User: The target is a PIN domain-containing protein from Haloarcula.

Target sequence: MTKYVVGSMGYLRYLVDSLPEEASTIFDRAEAGLDVLYAPDVVVGETLYEVAFGGEVAGVALQGNPNDVYRRTVTNGPIDVVALDEHAMAIYASLAEFYEAELHDGLIHAAHRTLDTEAVISNDSHLRQNGVELVWD

Starting minibinder: HKRMSDLTEEEIQELIEELAEEAAEEVIERLEAGEDLTEQDILAIIHVVAHEELVARFGSGQKRTPKDLRDFLAAVDRAIELVEEYLAAQ

The two are predicted to dock like this:
């Protein structure tokens, strides 16, 4: 059982069925209960916001309303929502200055450390440059 | 205007060890004082103390590089090792 943090792009690409092969395999394993996918609350909020306001990902319009998306991906799906607690915030405080203008990346990094996950499912170059193991391609 | 990026690799390794020792020392002092610390408590304390020591030496608000972060996190990881060694010896 391997643990991962889901970044915003990972979640959004999942919604439109456009994940890279390795990431897609991990989501399939999580649906079967073999891997764990943690989505920090900030990532969930961003994703649902994009659904609500008709965002587009990889050239595909996001479809559905936020409540239905939450139900199929979290309540009845493979994603476990994690609230970033005071420990995660303390860790973020030590990371914040390394993530200028990249608030959500810093919070994702703090979640990765706090939850001791194997990697982050994301294509974010800032996370990779900062030494976070990514699953993307 | 001292910056981490101005340090040699030898100086970086000394810095890593010094930050790690300060952070691990704080955790160990609290454990010896009888505090009931979870693994998450320990990780958070290490991050906070190592960063406070980093700021004391190099200031805050400076432009940081990805390597600076990787070196800082090496210090955090080293501090975790020191705490684990302490706990194993108890």
């Amino acid at each position: 059982m391997t643990k991962y943090v889901v970044g915003s792009m990972g979640y959004l690409r999942y919604l439109v069925d456009s994940l890279p092969e390795e990431a897609s395999t991990i989501f399939d394993r999580a649906e079967a209960g073999l891997d764990v996918l943690y989505a920090p609350d900030v990532v969930v909020g961003e994703t649902l916001y994009e659904v609500a306001f008709g965002g587009e990902v990889a050239g595909v319009a996001l479809q559905g309303n936020p409540n239905d998306v939450y139900r199929r991906t979290v309540t009845n799906g493979p994603i476990d929502v994690v609230a970033l607690d005071e420990h995660a915030m303390a860790i973020y405080a030590s990371l914040a200055e390394f993530y200028e203008a990249e608030l959500h990346d810093g919070l994702i990094h703090a979640a990765h450390r706090t939850l001791d996950t194997e990697a982050v499912i994301s294509n974010d170059s800032h996370l990779r440059q900062n030494g976070v193991e990514l699953v993307w391609d | 205007h001292k910056r981490m990026s101005d340090l040699t690799e030898e100086e970086i390794q000394e810095l890593i060890e010094e930050l790690a020792e300060e952070a691990a020392e704080e955790v160990i002092e609290r454990l010896e004082a009888g505090e009931d610390l979870t693994e998450q408590d320990i990780l958070a304390i290490i991050h906070v103390v190592a960063h406070e020591e980093l700021v004391a030496r190099f200031g805050s608000g400076q432009k940081r590089t990805p390597k600076d972060l990787r070196d800082f996190l090496a210090a955090v990881d080293r501090a975790i090792e020191l705490v684990e060694e302490y706990l194993a010896a108890q």

Model: Every structure and binding outcome here comes from computation, with nothing measured.

User: How do Q40Y and L69H together change the binder's affinity for the target?

Model: They probably lower it sharply. In the starting design, our reference, binder Q40 rests against target H87, while L69 sits among target F98, Y99 and N130. The mutant cannot be placed reliably, so its contacts are unknown. A polar histidine may suit those aromatic neighbours less well than leucine, but the tyrosine could also be responsible.

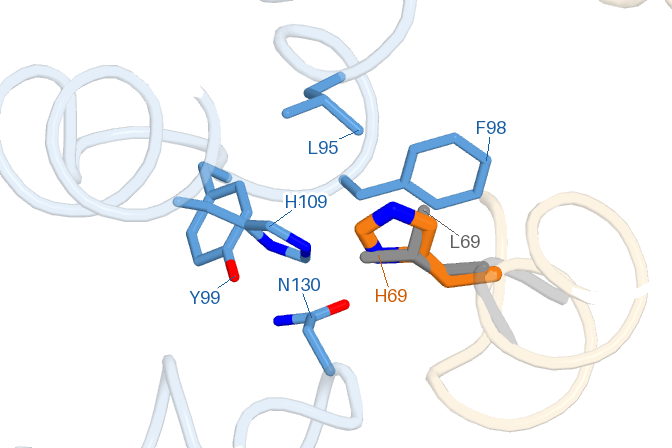
L69H near target F98, Y99 and N130, with the old side chain gray, the new one orange and target residues blue. Each close-up shows one of several predicted models, with close polar atoms joined by dashes; only those that persist from model to model count as bonds in the text.

User: How do Q40E and F72H look for binding?

Model: Poor; predicted binding deteriorates. E40 still meets target H87. In helix 3, F72 lies against target S94 and F98, whereas H72 keeps only F98. Binder H47 loses its hydrogen bond to S94, though it gains contact with target R113, and V48 reaches target A90. A looser fit around S94 may be the cost, but the new charge at 40 cannot be excluded.

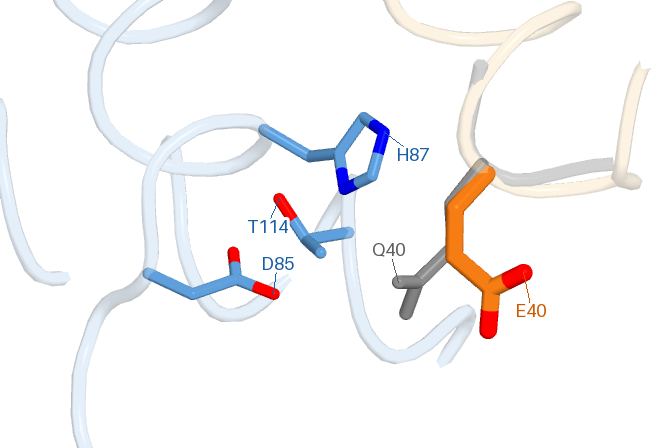
Q40E with target D85, H87 and T114.

User: State how L69F with R70K alters the interaction.

Model: The predicted interaction is greatly diminished. F69 keeps leucine's partners and adds target L95 and H109. Next door, R70 hydrogen-bonds to the backbone of target Q129 and touches G131, while K70 only grazes Q129. Lysine preserves the charge but lacks arginine's reach and flat bonding group, which may outweigh the added contacts. The ring at 69 could also be crowding its site.

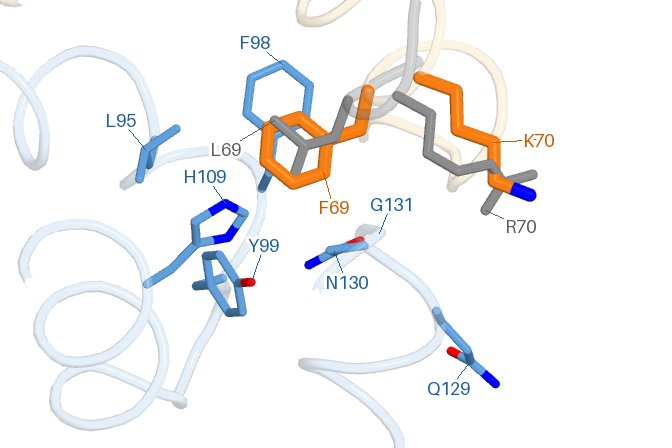
L69F and R70K with target L95, F98, H109, Q129 and G131.

User: Before I order H51S with L69W, does the pair hurt binding?

Model: Yes, predicted binding suffers badly, and no dependable complex emerges. H51, in helix 2, contacts target S94 and hydrogen-bonds to E97, a bond serine is probably too short to keep. Tryptophan may also be too bulky for leucine's place beside target F98 and Y99.

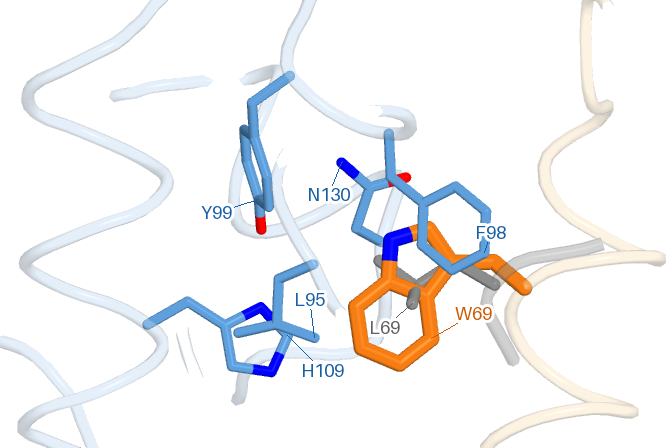
L69W with target F98, Y99, H109 and N130.

User: Is H47Y with R70W an upgrade or a downgrade?

Model: A large predicted downgrade. H47 touches target I91 and hydrogen-bonds to S94. Y47 keeps I91, makes a backbone hydrogen bond with S94 and adds a bond to target R113. W70 retains arginine's links to target Q129 and G131 and adds N130. Binder L69 loses target Y99 and position 70 loses its charge, but the contacts do little to explain so steep a fall.

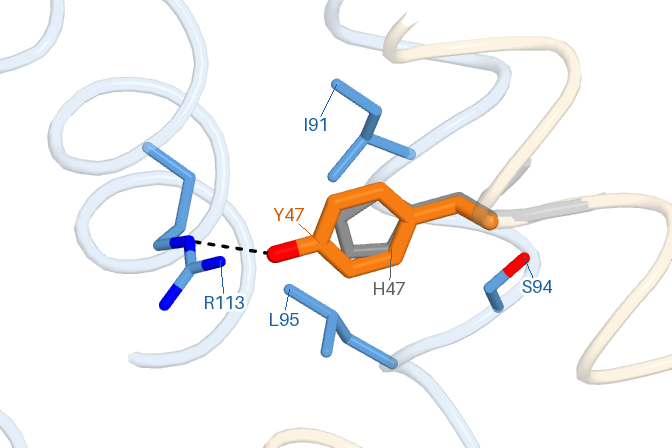
H47Y with target I91, S94, L95 and R113.

User: How do L73A and V76E change affinity?

Model: They probably lower it a great deal, and the binding mode becomes uncertain. Both sit in helix 3, where L73 only brushes target L95, H109 and R113, and V76 skims R113. Glutamate near arginine sounds attractive, yet the pair shows no benefit. Alanine may leave a gap, or the charge may be badly placed; such light original contacts cannot settle it.

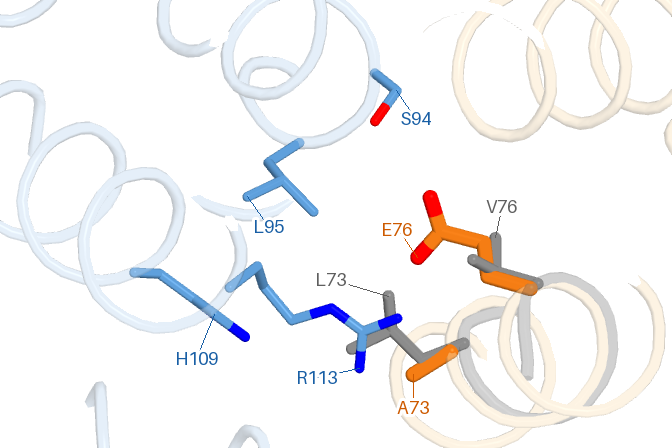
L73A and V76E laid onto the reference's pose, with target L95, H109 and R113.

User: How do Q40M and L69W look?

Model: Very poor; predicted binding falls steeply, with no trustworthy placement. Methionine removes the polar amide beside target H87, and tryptophan again replaces the leucine among target F98, Y99 and N130. Its recurrence with a different partner makes bulk at 69 a suspect, though it never appears alone.

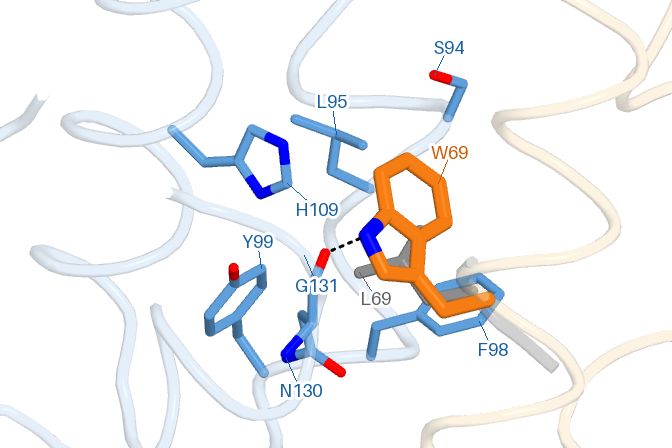
L69W with target L95, F98, Y99 and N130.

User: State how R64E with V76A alters the interaction.

Model: It is diminished in the prediction. R64, in a binder loop, forms a salt bridge with target E97 and leans on F98. E64 keeps F98 but puts a negative charge next to E97, and binder F72 loses its own F98 contact. A76 stays marginal to target R113, as valine is, so turning attraction into repulsion is the likelier cause.

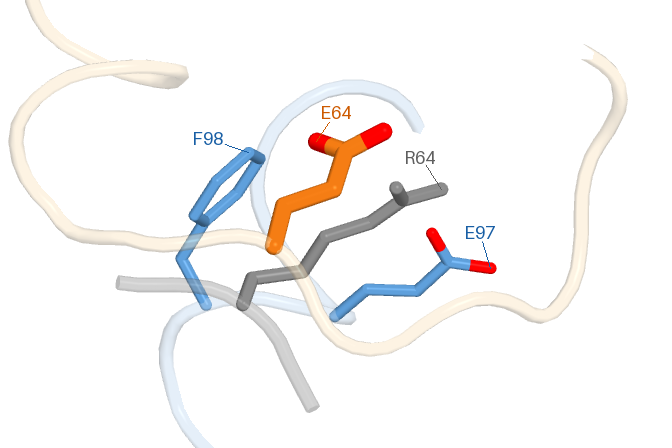
R64E with target E97 and F98.

User: Would Q40A with A44F hurt binding?

Model: Yes, it is expected to suffer heavily, and the model finds no convincing arrangement. Q40 and A44, a turn apart on helix 2, both contact target H87. Shortening the first may lose its contact, and a ring at the second may not fit where a methyl group already reaches the target.

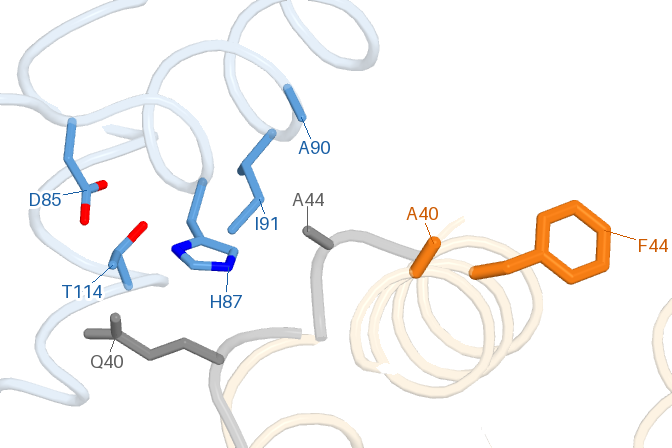
A44F and Q40A laid onto the reference's pose, with target H87, A90 and I91.

User: Is H47F with L73Q an upgrade or a downgrade?

Model: A predicted upgrade, and this mutant becomes the reference. F47 keeps target I91, trades histidine's S94 bond for a backbone one, and extends to L95 and R113. Where L73 makes only glancing contact, Q73 lies against target H109 and hydrogen-bonds to both H109 and R113. Binder L43 also gains R113, and L69 gains H109.

The ring plausibly suits the hydrophobic I91 and L95, and the amide its polar partners, though their shares cannot be separated. Tyrosine at 47 reaches similar residues in a much weaker mutant, so either its hydroxyl or the accompanying R70W may be the difference.

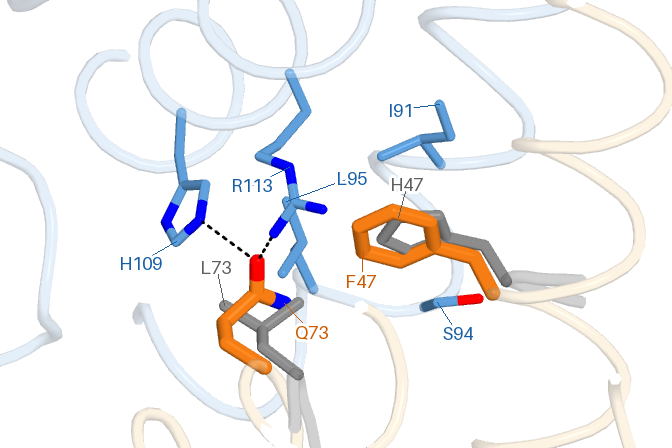
H47F and L73Q with target I91, S94, L95, H109 and R113.

User: How do R70F and V76A change affinity?

Model: They probably lower it markedly against the new reference, leaving no reliable model of the complex. R70 bonds to the backbone of target Q129 and lies along N130 and G131. Phenylalanine has neither a charge nor a side-chain hydrogen-bond donor. Since V76 hardly reaches target R113, I suspect the loss of arginine more.

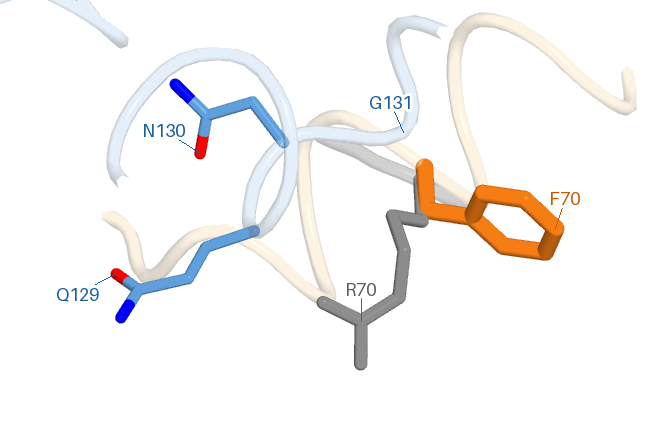
R70F laid onto the reference's pose, with target Q129, N130 and G131.

User: How do F47Q and D68L look?

Model: Very poor; computed binding drops sharply and the placement is unresolved. F47 spans target I91, S94, L95 and R113, a surface that flexible, polar glutamine would probably cover less well. D68 only skirts target F98, although swapping its charge for leucine could contribute too.

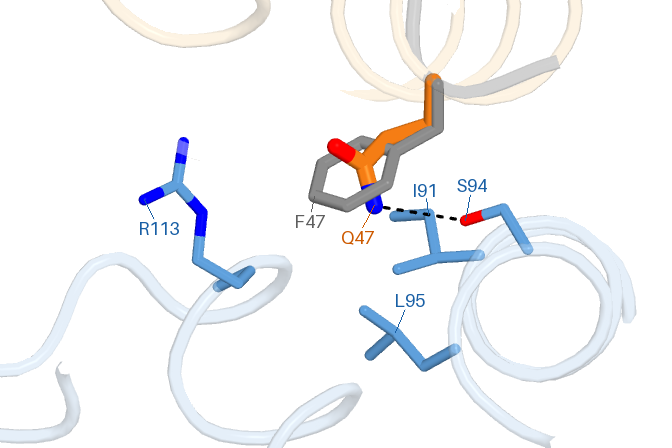
F47Q with target I91, S94, L95 and R113.

User: State how Q40E with L43F alters the interaction.

Model: The modelled interaction is strongly diminished, without a credible docking position. Q40 sits by target H87, and L43 fits against I91 and R113. A rigid ring may crowd that spot. Q40E also appears in an earlier weakened mutant, so the glutamate remains a suspect as well.

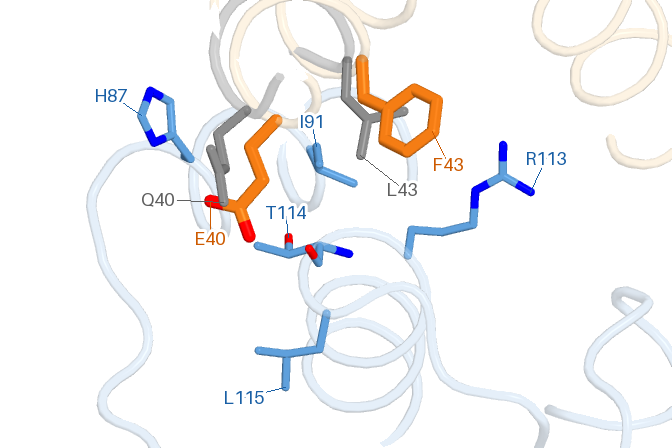
L43F and Q40E with target H87, I91 and R113.

User: Before I order L54F with L69N, do they hurt binding?

Model: No, they are predicted to help, and both join F47 and Q73 in the reference. In helix 2, L54 scarcely reaches target E97 and F98, whereas F54 settles against F98. N69 gives up leucine's contacts with target Y99 and H109, but keeps F98 and adds a hydrogen bond to N130. Binder K63 gains a salt bridge to target E100, and P66 now touches N130.

A compact amide may suit 69 better than the rings tried there, while F54 supplies aromatic contact from another side. Neither replacement can take sole credit.

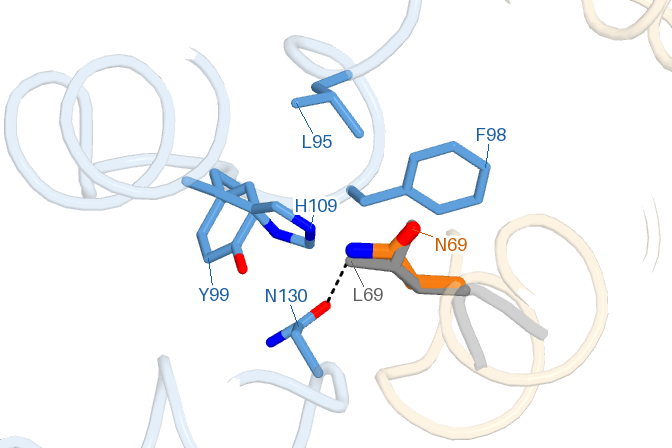
L69N with target F98, Y99, H109 and N130.

User: Is K63R with Q73H an upgrade or a downgrade?

Model: A large predicted downgrade, with no well-defined complex. In the reference, loop residue K63 pairs with target E100, while Q73 contacts H109 and bonds to R113. Arginine keeps the charge in a different shape, and histidine is stiffer than glutamine. Either might upset a closely fitted polar contact.

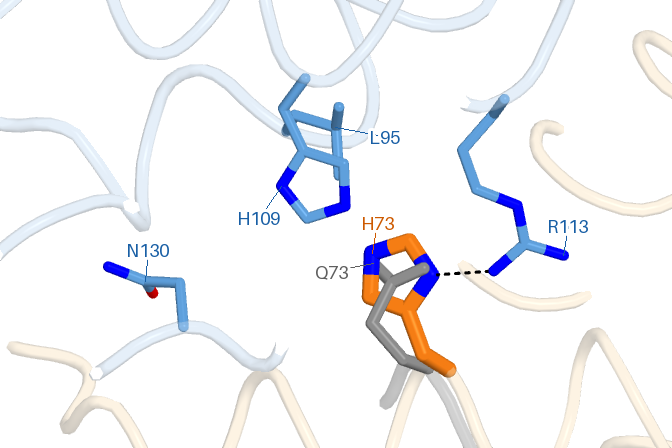
Q73H with target L95, H109 and R113.

User: How do F47H and N69L change affinity?

Model: They probably lower it, so the reference stands. Both restore starting residues. H47 keeps target I91 and S94 but loses L95, R113 and the backbone bond. L69 regains target Y99 and H109 at the expense of the N130 hydrogen bond. Binder F72 picks up S94, while K63 loses its bridge to E100. This supports F47 and N69 as a pair, without separating them.

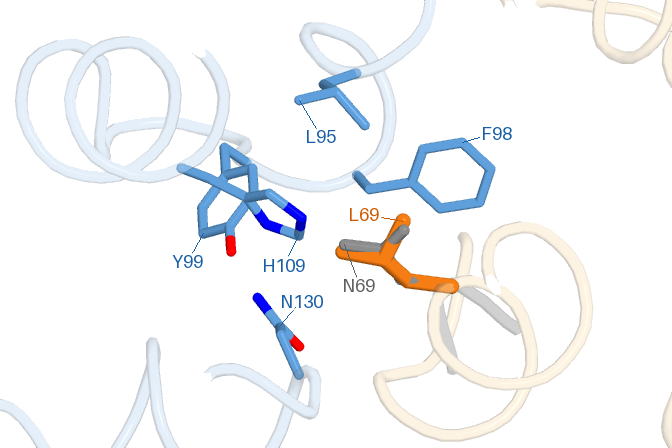
N69L with target F98, Y99, H109 and N130.

User: Which design is best overall, and what does this target want?

Model: The best carries H47F, L54F, L69N and L73Q. Its predicted binding is far better than the starting design's, and its interface is modelled with confidence.

Final sequence: HKRMSDLTEEEIQELIEELAEEAAEEVIERLEAGEDLTEQDILAIIFVVAHEEFVARFGSGQKRTPKDNRDFQAAVDRAIELVEEYLAAQ

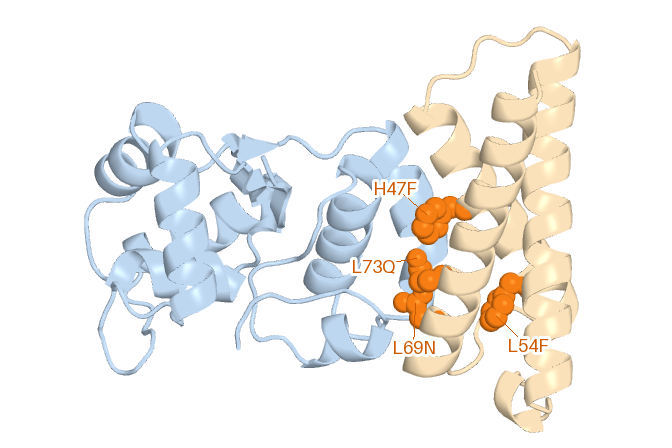
The whole final complex, with the target pale blue, the binder pale orange and side chains that differ from the start as orange spheres.

The predictions favor hydrophobic cover for the target's I91, L95 and F98. Binder L43 and F47 meet I91, with F47 also reaching L95, and F54 and F72 lie against F98.

Around that, they favor well-placed polar groups: a compact amide at 69 for target N130, glutamine at 73 for H109 and R113, and arginine at 70 for the Q129 backbone. Binder H51 and R64 engage target E97, and K63 complements E100. Binder D41 and D77 bond to target H87 and R113 respectively, though neither is varied.

They disfavor mutants with rings at 43, 44 or 69, a negative charge at 64, or replacements of Q40 or R70. Because every mutant pairs two replacements, these individual preferences are inferences, and extra contacts alone do not ensure better predicted binding.